# Designing a minibinder against GlcG

The target is the GlcG protein from Desulfovibrionaceae, possibly just one domain of it.

Target sequence: MHQTLPASNLLDLMGKVENEAGQGPPVCVAVVNASGKLAAFWGMDGTPDRVVTIAQNKAYTAMRMGTSTKAFRERLQREQLAASDFCDTSLTPLEGGIPLMGVNGRCIGGLGVSGRKTSDDHDLAVRLTDILQRALAD

Starting binder: SDEEEGERLLREVLEKIKGKSEEEKVKIAREFVSKLSERQLENFIRVLVRELSKVGSGGIISEDDARIGYVILAILRANLSKIRRR

A model of the two together, with the target as the first chain:
């Protein structure tokens, strides 16, 4: 059985971003599907243009690596590697990316948050993936 | 405590999947989760979310187990949703 990322669930998630972000700098949120293609994107007013690509790359990296971009960064530091050693220029070690896994063990995508300190982006990405995964389980 | 129960459940499933193929890990996880009460599911989810968020910084879940950890979380949430619809 293939799980998907229904557009209605992604739309509902994006409608919750501003409230979940709370006070602080504006963020943008990207979700990629299992093919690495952008499935949804939303940016709060005032989000700098430079963070749009970063959010997408965080989502992509989490999907590709099957773990958070936080864990990916820590692996790189421990193994004394650079993201470029993986031969994919879209990979980023910046925290804020969380993978989306299906109940059948297959990756269904990734979610990325950008616009704040990377630790804050990570915490928000954790909350947003929690919301999305609850919706997918219904 | 609820935290101790969640940690016990997490450690137990990680031990059961140790050394298994990816397909077998998923089957074991589904069977393990299917036997849990609503309270156990809630306790397990809380601990699993916490431990996944700190993979690479120590904790119960190794980097090698991160992927299956996210799969287990999906299975837990599907089972909890199923129970609550009844």

Every structure and outcome here was computed rather than measured, with each effect resting on a model's assessment of the predicted interface.

## Helix 4 and its edges

The first variant, A78→S in binder helix 4, was predicted to be neutral and was not kept. Alanine only grazed the target's V103 and A137, and serine did the same, finding no partner for its hydroxyl.

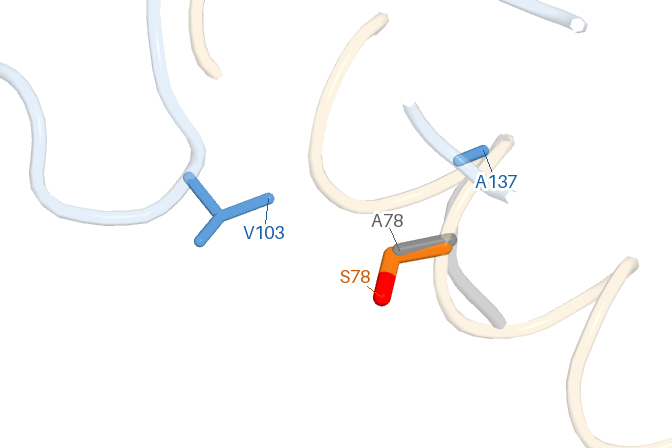
A78→S near target V103 and A137, with the old side chain gray, the new one orange and target residues blue. Throughout, dashed lines are the polar contacts of just the one model drawn; the discussion ignores those that don't recur across predictions.

E63→A with I75→K was expected to hurt badly. Binder E63 had formed a salt bridge with target R78, while I75 lay against target V103. The model could not place this variant reliably. Losing the ion pair or putting a charge beside valine could each have been responsible.

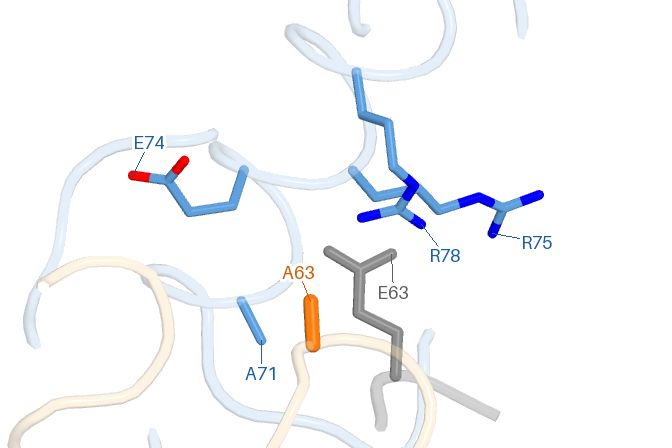
E63→A with target A71, E74, R75 and R78.

R77→L left predicted binding about the same. Leucine gave up the salt bridge to target D130 but still rested against Q133 and R134, without placing a positive charge near the latter. Those effects may have cancelled, and arginine stayed.

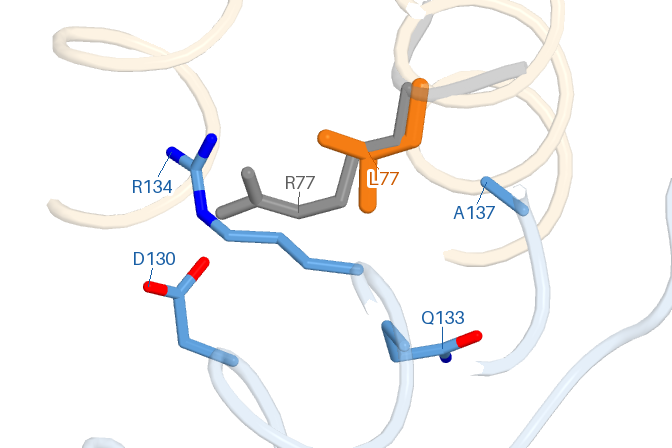
R77→L with target D130, Q133, R134 and A137.

A66→V was also expected to make little difference. Alanine had skimmed target G66 and T67, whereas valine reached T67 and A71. Elsewhere, binder D64 gained a salt bridge to target R78 and binder S57 lost its hydrogen bond to target K70. The swap was not carried forward.

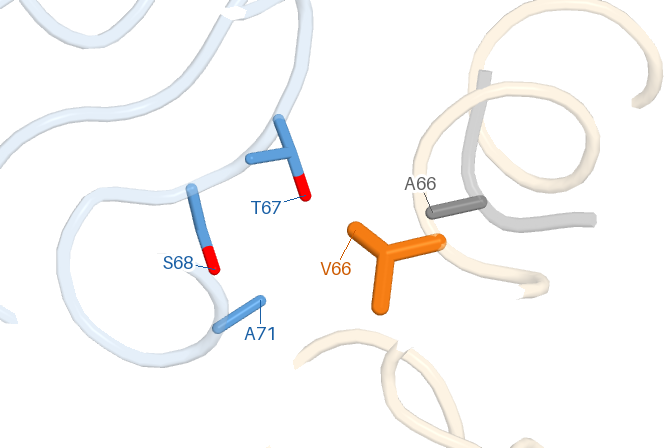
A66→V with target T67, S68 and A71.

R77→K plus R85→Y gave a poorer predicted binder. Lysine preserved the salt bridge to target D130 but no longer leaned on Q133 and R134. Tyrosine found no stable partner, and binder S81 lost its hydrogen bond to the target's A137 backbone. Charge alone may not replace arginine's packing, though the tyrosine could equally be at fault.

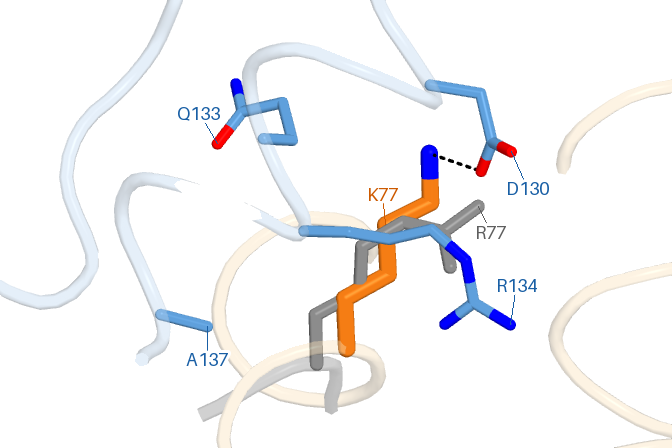
R77→K with target D130, Q133, R134 and A137.

V71→I with R85→K was predicted to bind worse. Isoleucine met the same target residues as valine, M101 and G105, and lysine added a hydrogen bond to the target's D138 backbone. Binder V26, however, lost touch with target N104. Extra bulk at 71 might have nudged that loop away, but the swaps were not tested separately.

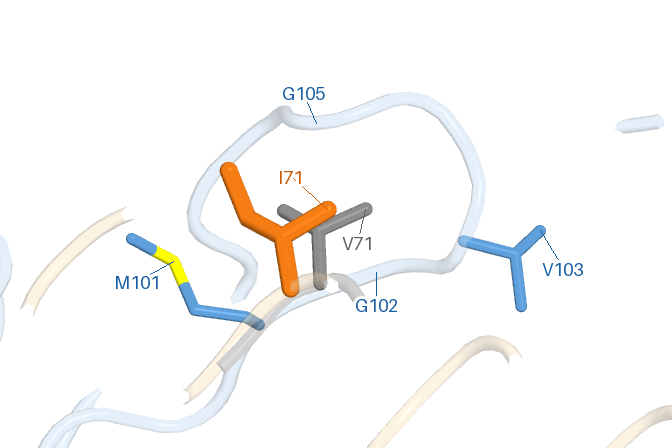
V71→I with target M101, G102, V103 and G105.

## Around the target's V103 loop

The model rated I75→K with R77→Y much less likely to bind. Tyrosine replaced the salt bridge to target D130 with a hydrogen bond. Lysine bonded to the backbone of target V103, while binder R30 lost its own bond there and V26 left target N104. Both variants carrying K75 fared very poorly, which suggests that lysine disturbed this patch, although neither isolated it.

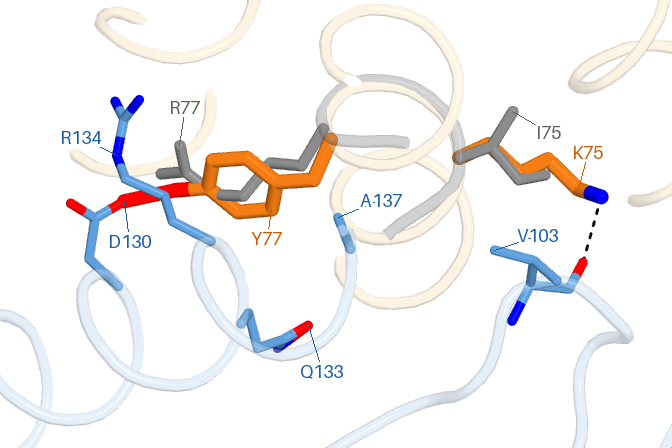
R77→Y and I75→K with target V103, D130, Q133, R134 and A137.

R30→F together with Y70→K was predicted to be strongly deleterious. The pair removed both the hydrogen bond from binder helix 2 to the target's V103 backbone and the aromatic ring lying across target I98, P99 and M101. No dependable complex emerged.

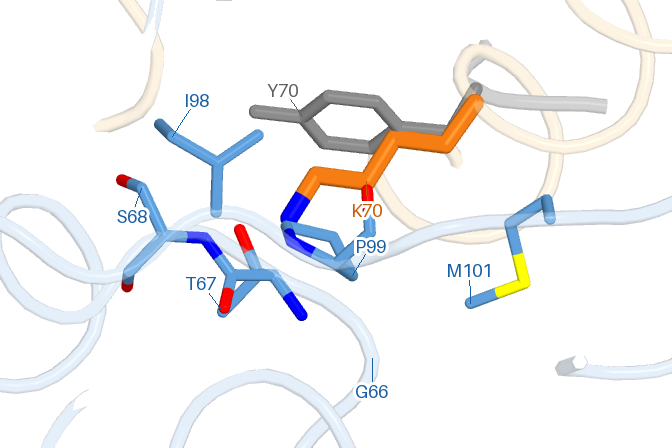
Y70→K, laid onto the earlier design's pose, with target G66, T67, S68, I98, P99 and M101.

A78→G was expected to hurt. Glycine lost the light contact with target V103 and only brushed A137. Since serine had been tolerated, the cause may have been the missing side-chain carbon or glycine's tendency to loosen a helix.

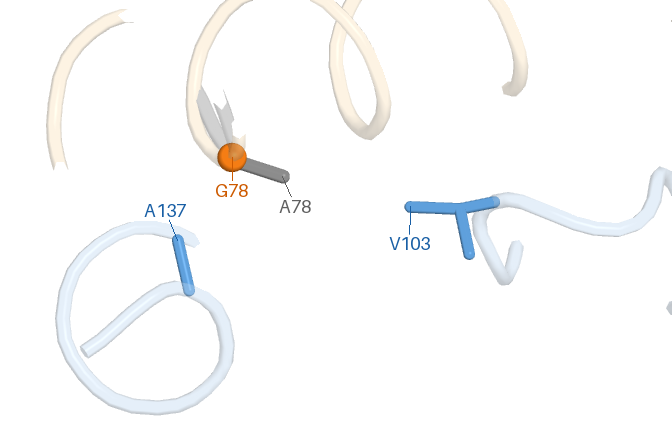
A78→G with target V103 and A137.

R30→M alone made a far poorer predicted binder, whose position on the target was uncertain. Methionine is long and flexible like arginine, but its side chain cannot donate a hydrogen bond to the backbone of target V103. Length apparently was not enough.

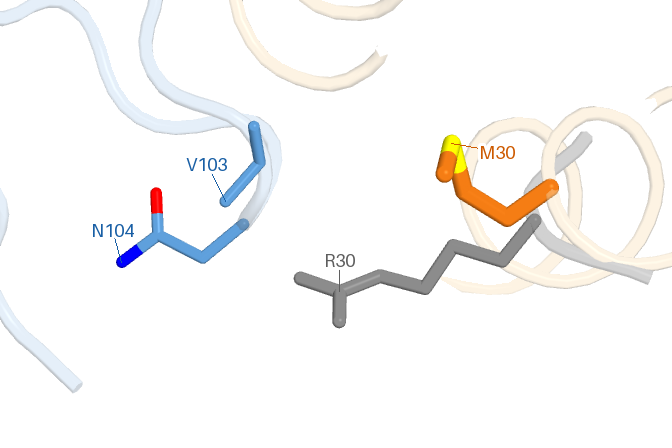
R30→M, laid onto the earlier design's pose, with target V103 and N104.

## Helix 3, the following loop and nearby helix 4

V55→L, in the binder's loop, was predicted to bind worse. Valine had sat against target A71. Leucine lost that contact and instead made a backbone hydrogen bond to target K70, perhaps because the longer side chain shifted the loop.

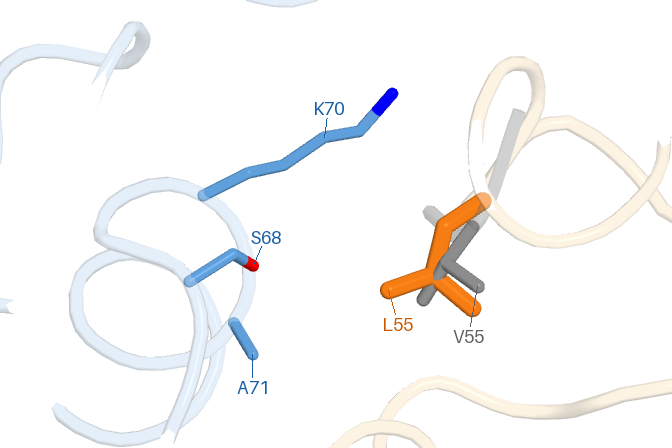
V55→L, with the old binder laid onto the new pose, beside target S68, K70 and A71.

V49→L with R67→E was less likely to bind, by the model. Valine had only grazed target V126, and leucine reached D130. Glutamate still touched target M101 but lost arginine's hydrogen bond to the G105 backbone. A carboxylate cannot donate to a backbone carbonyl, making this a plausible but unproven cause.

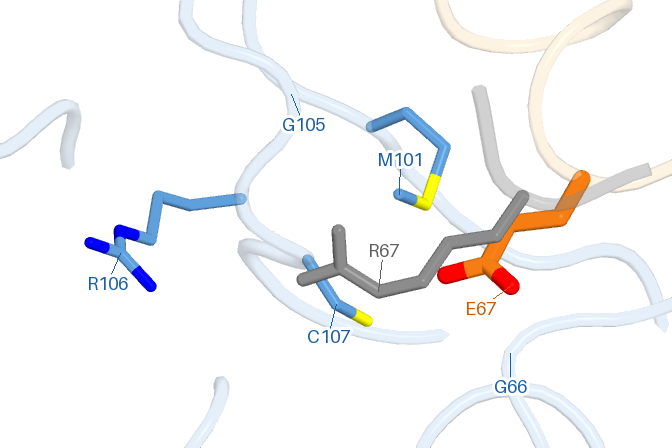
R67→E with target G66, M101, G105, R106 and C107.

V49→I was predicted to be beneficial and became the best design so far. Isoleucine lightly touched target D130 as well as V126, and the backbone hydrogen bond from binder S53 moved from target H122 to K70. The extra carbon may have adjusted how helix 3 sat, but such small changes do not clearly explain the gain.

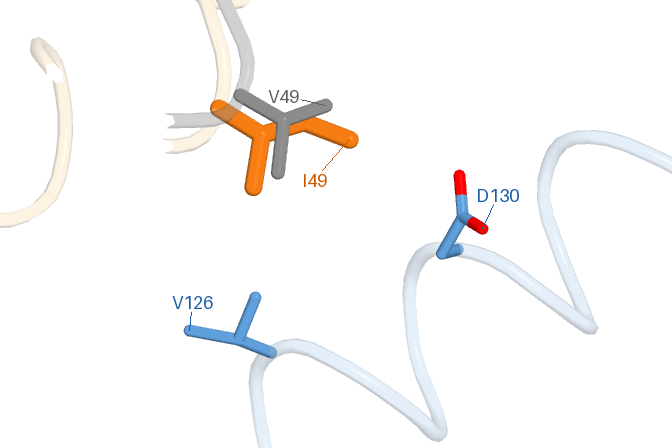
V49→I with target V126 and D130.

On that background, A66→K with R85→F was predicted to be neutral and was dropped. Lysine made no lasting contact, while phenylalanine settled against target D138. Binder L52 gained contacts with target H122 and V126, possibly offsetting those that binder V55 and S57 lost with target A71 and E74.

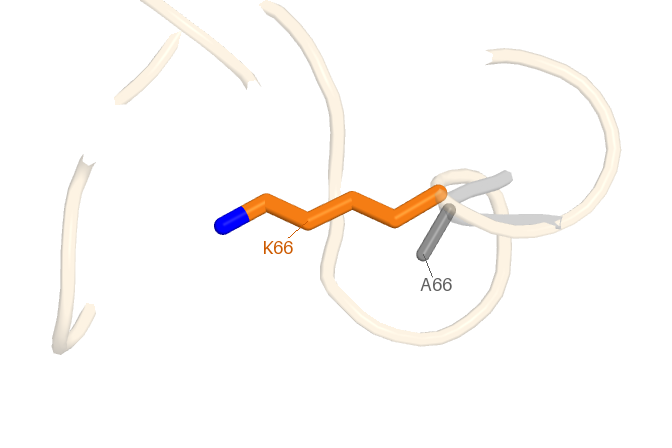
A66→K, with the old binder laid onto the new pose and no target residue near enough to draw.

## The V103 loop and the middle of helix 4

R30→F, this time on its own, was expected to hurt greatly. The ring touched target V103, as arginine did in the best design so far, but the hydrogen bond to its backbone was gone. Nonpolar contact seemed a poor substitute.

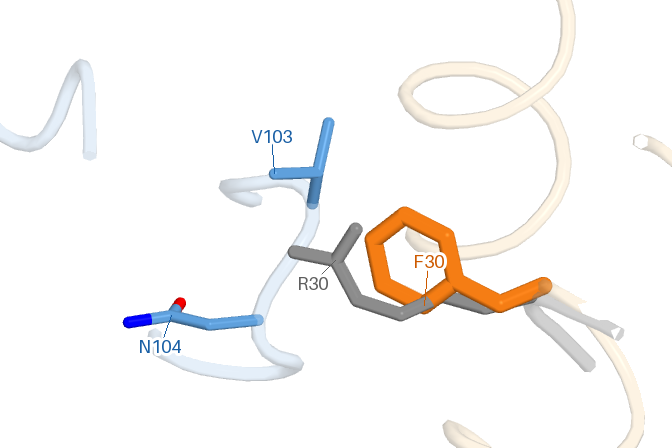
R30→F with target V103 and N104.

R30→L was likewise predicted to bind far worse, and the model settled on no trustworthy arrangement. Leucine, methionine and phenylalanine differ in shape, but all lack a side-chain donor, pointing to the bond with the target's V103 backbone as the shared loss.

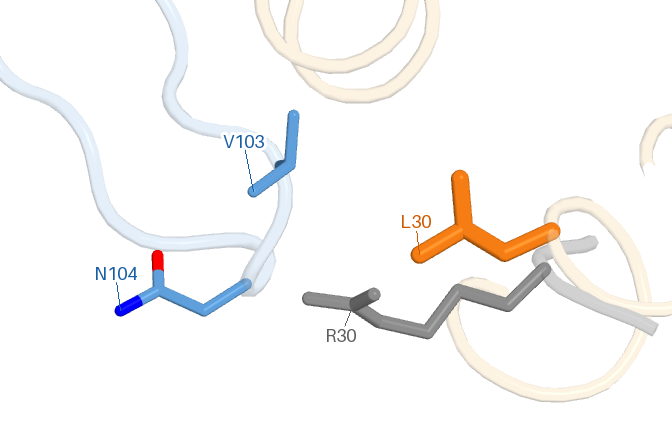
R30→L, laid onto the earlier design's pose, with target V103 and N104.

K54→A with A74→G was much less likely to bind, by the model, which could not dock it with confidence. Binder K54 had been a marginal neighbor of target K70, while binder A74 had rested on target V103. Glycine removed that methyl group and may have weakened helix 4, though a role for K54 cannot be excluded.

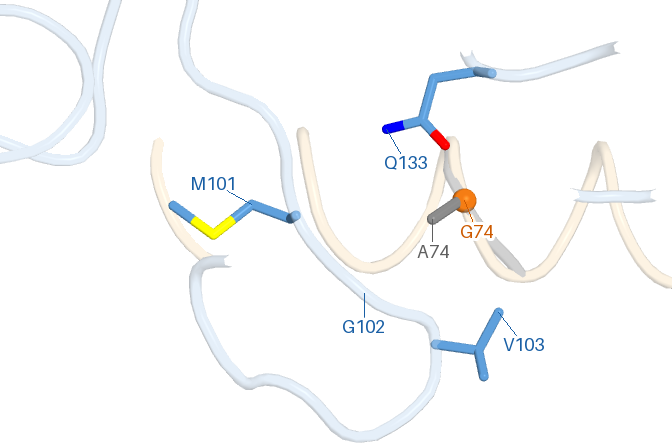
A74→G, laid onto the earlier design's pose, with target M101, G102, V103 and Q133.

A66→D with V71→S gave a far better predicted binder, and both swaps were kept. Where alanine had hardly engaged the target, aspartate hydrogen-bonded to the backbone and side chain of S68 and nestled against S68 and A71. Serine touched target M101 and G105 more lightly than valine had, while binder V26 gained contact with G105.

Aspartate suits a site offering backbone and hydroxyl donors, which may explain why variants with valine or lysine there brought no gain. A smaller residue at 71 may also have let the target's loop approach helix 2. The credit belongs to the pair, since neither swap was tried alone.

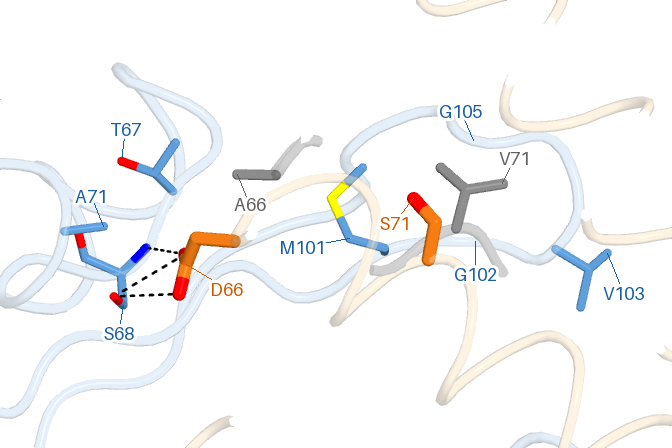
A66→D and V71→S with target T67, S68, A71, M101, G102, V103 and G105.

## What GlcG wants from a binder

The best design overall carried V49→I, A66→D and V71→S. It was predicted to bind far better than the starting binder, with a confidently modelled interface.

Final binder: SDEEEGERLLREVLEKIKGKSEEEKVKIAREFVSKLSERQLENFIRVLIRELSKVGSGGIISEDDDRIGYSILAILRANLSKIRRR

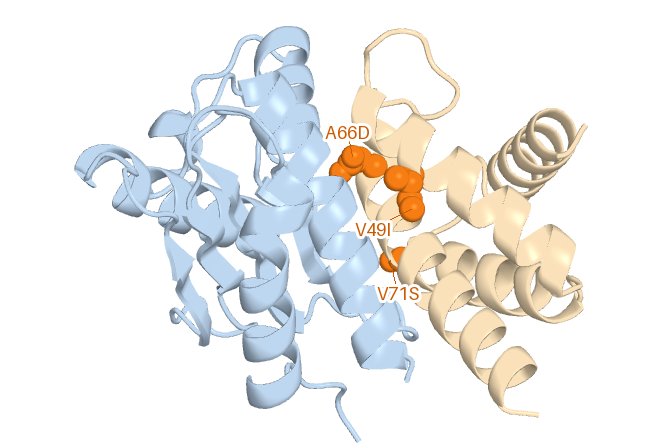
The final complex, with the target pale blue, the binder pale orange and side chains that differ from the start as orange spheres.

The predictions most clearly favor arginine at binder position 30, donating a hydrogen bond to the target's V103 backbone. They also favor isoleucine at 49, near target D130, and aspartate at 66, facing target S68, combined with serine at 71. A compact valine was preferred to leucine at 55.

Paired swaps give weaker support for keeping nonpolar I75 beside target V103, a small A74, aromatic Y70 over target I98 and P99, acidic E63 opposite target R78, and R67 as a donor to the target's backbone. Binder position 77 tolerated leucine, so its salt bridge appears dispensable, and position 78 accepted alanine or serine.

The predictions argue against nonpolar replacements for binder R30 and glycine at 78. Less certainly, they also disfavor glycine at 74, lysine at 70 or 75, and added bulk at 71.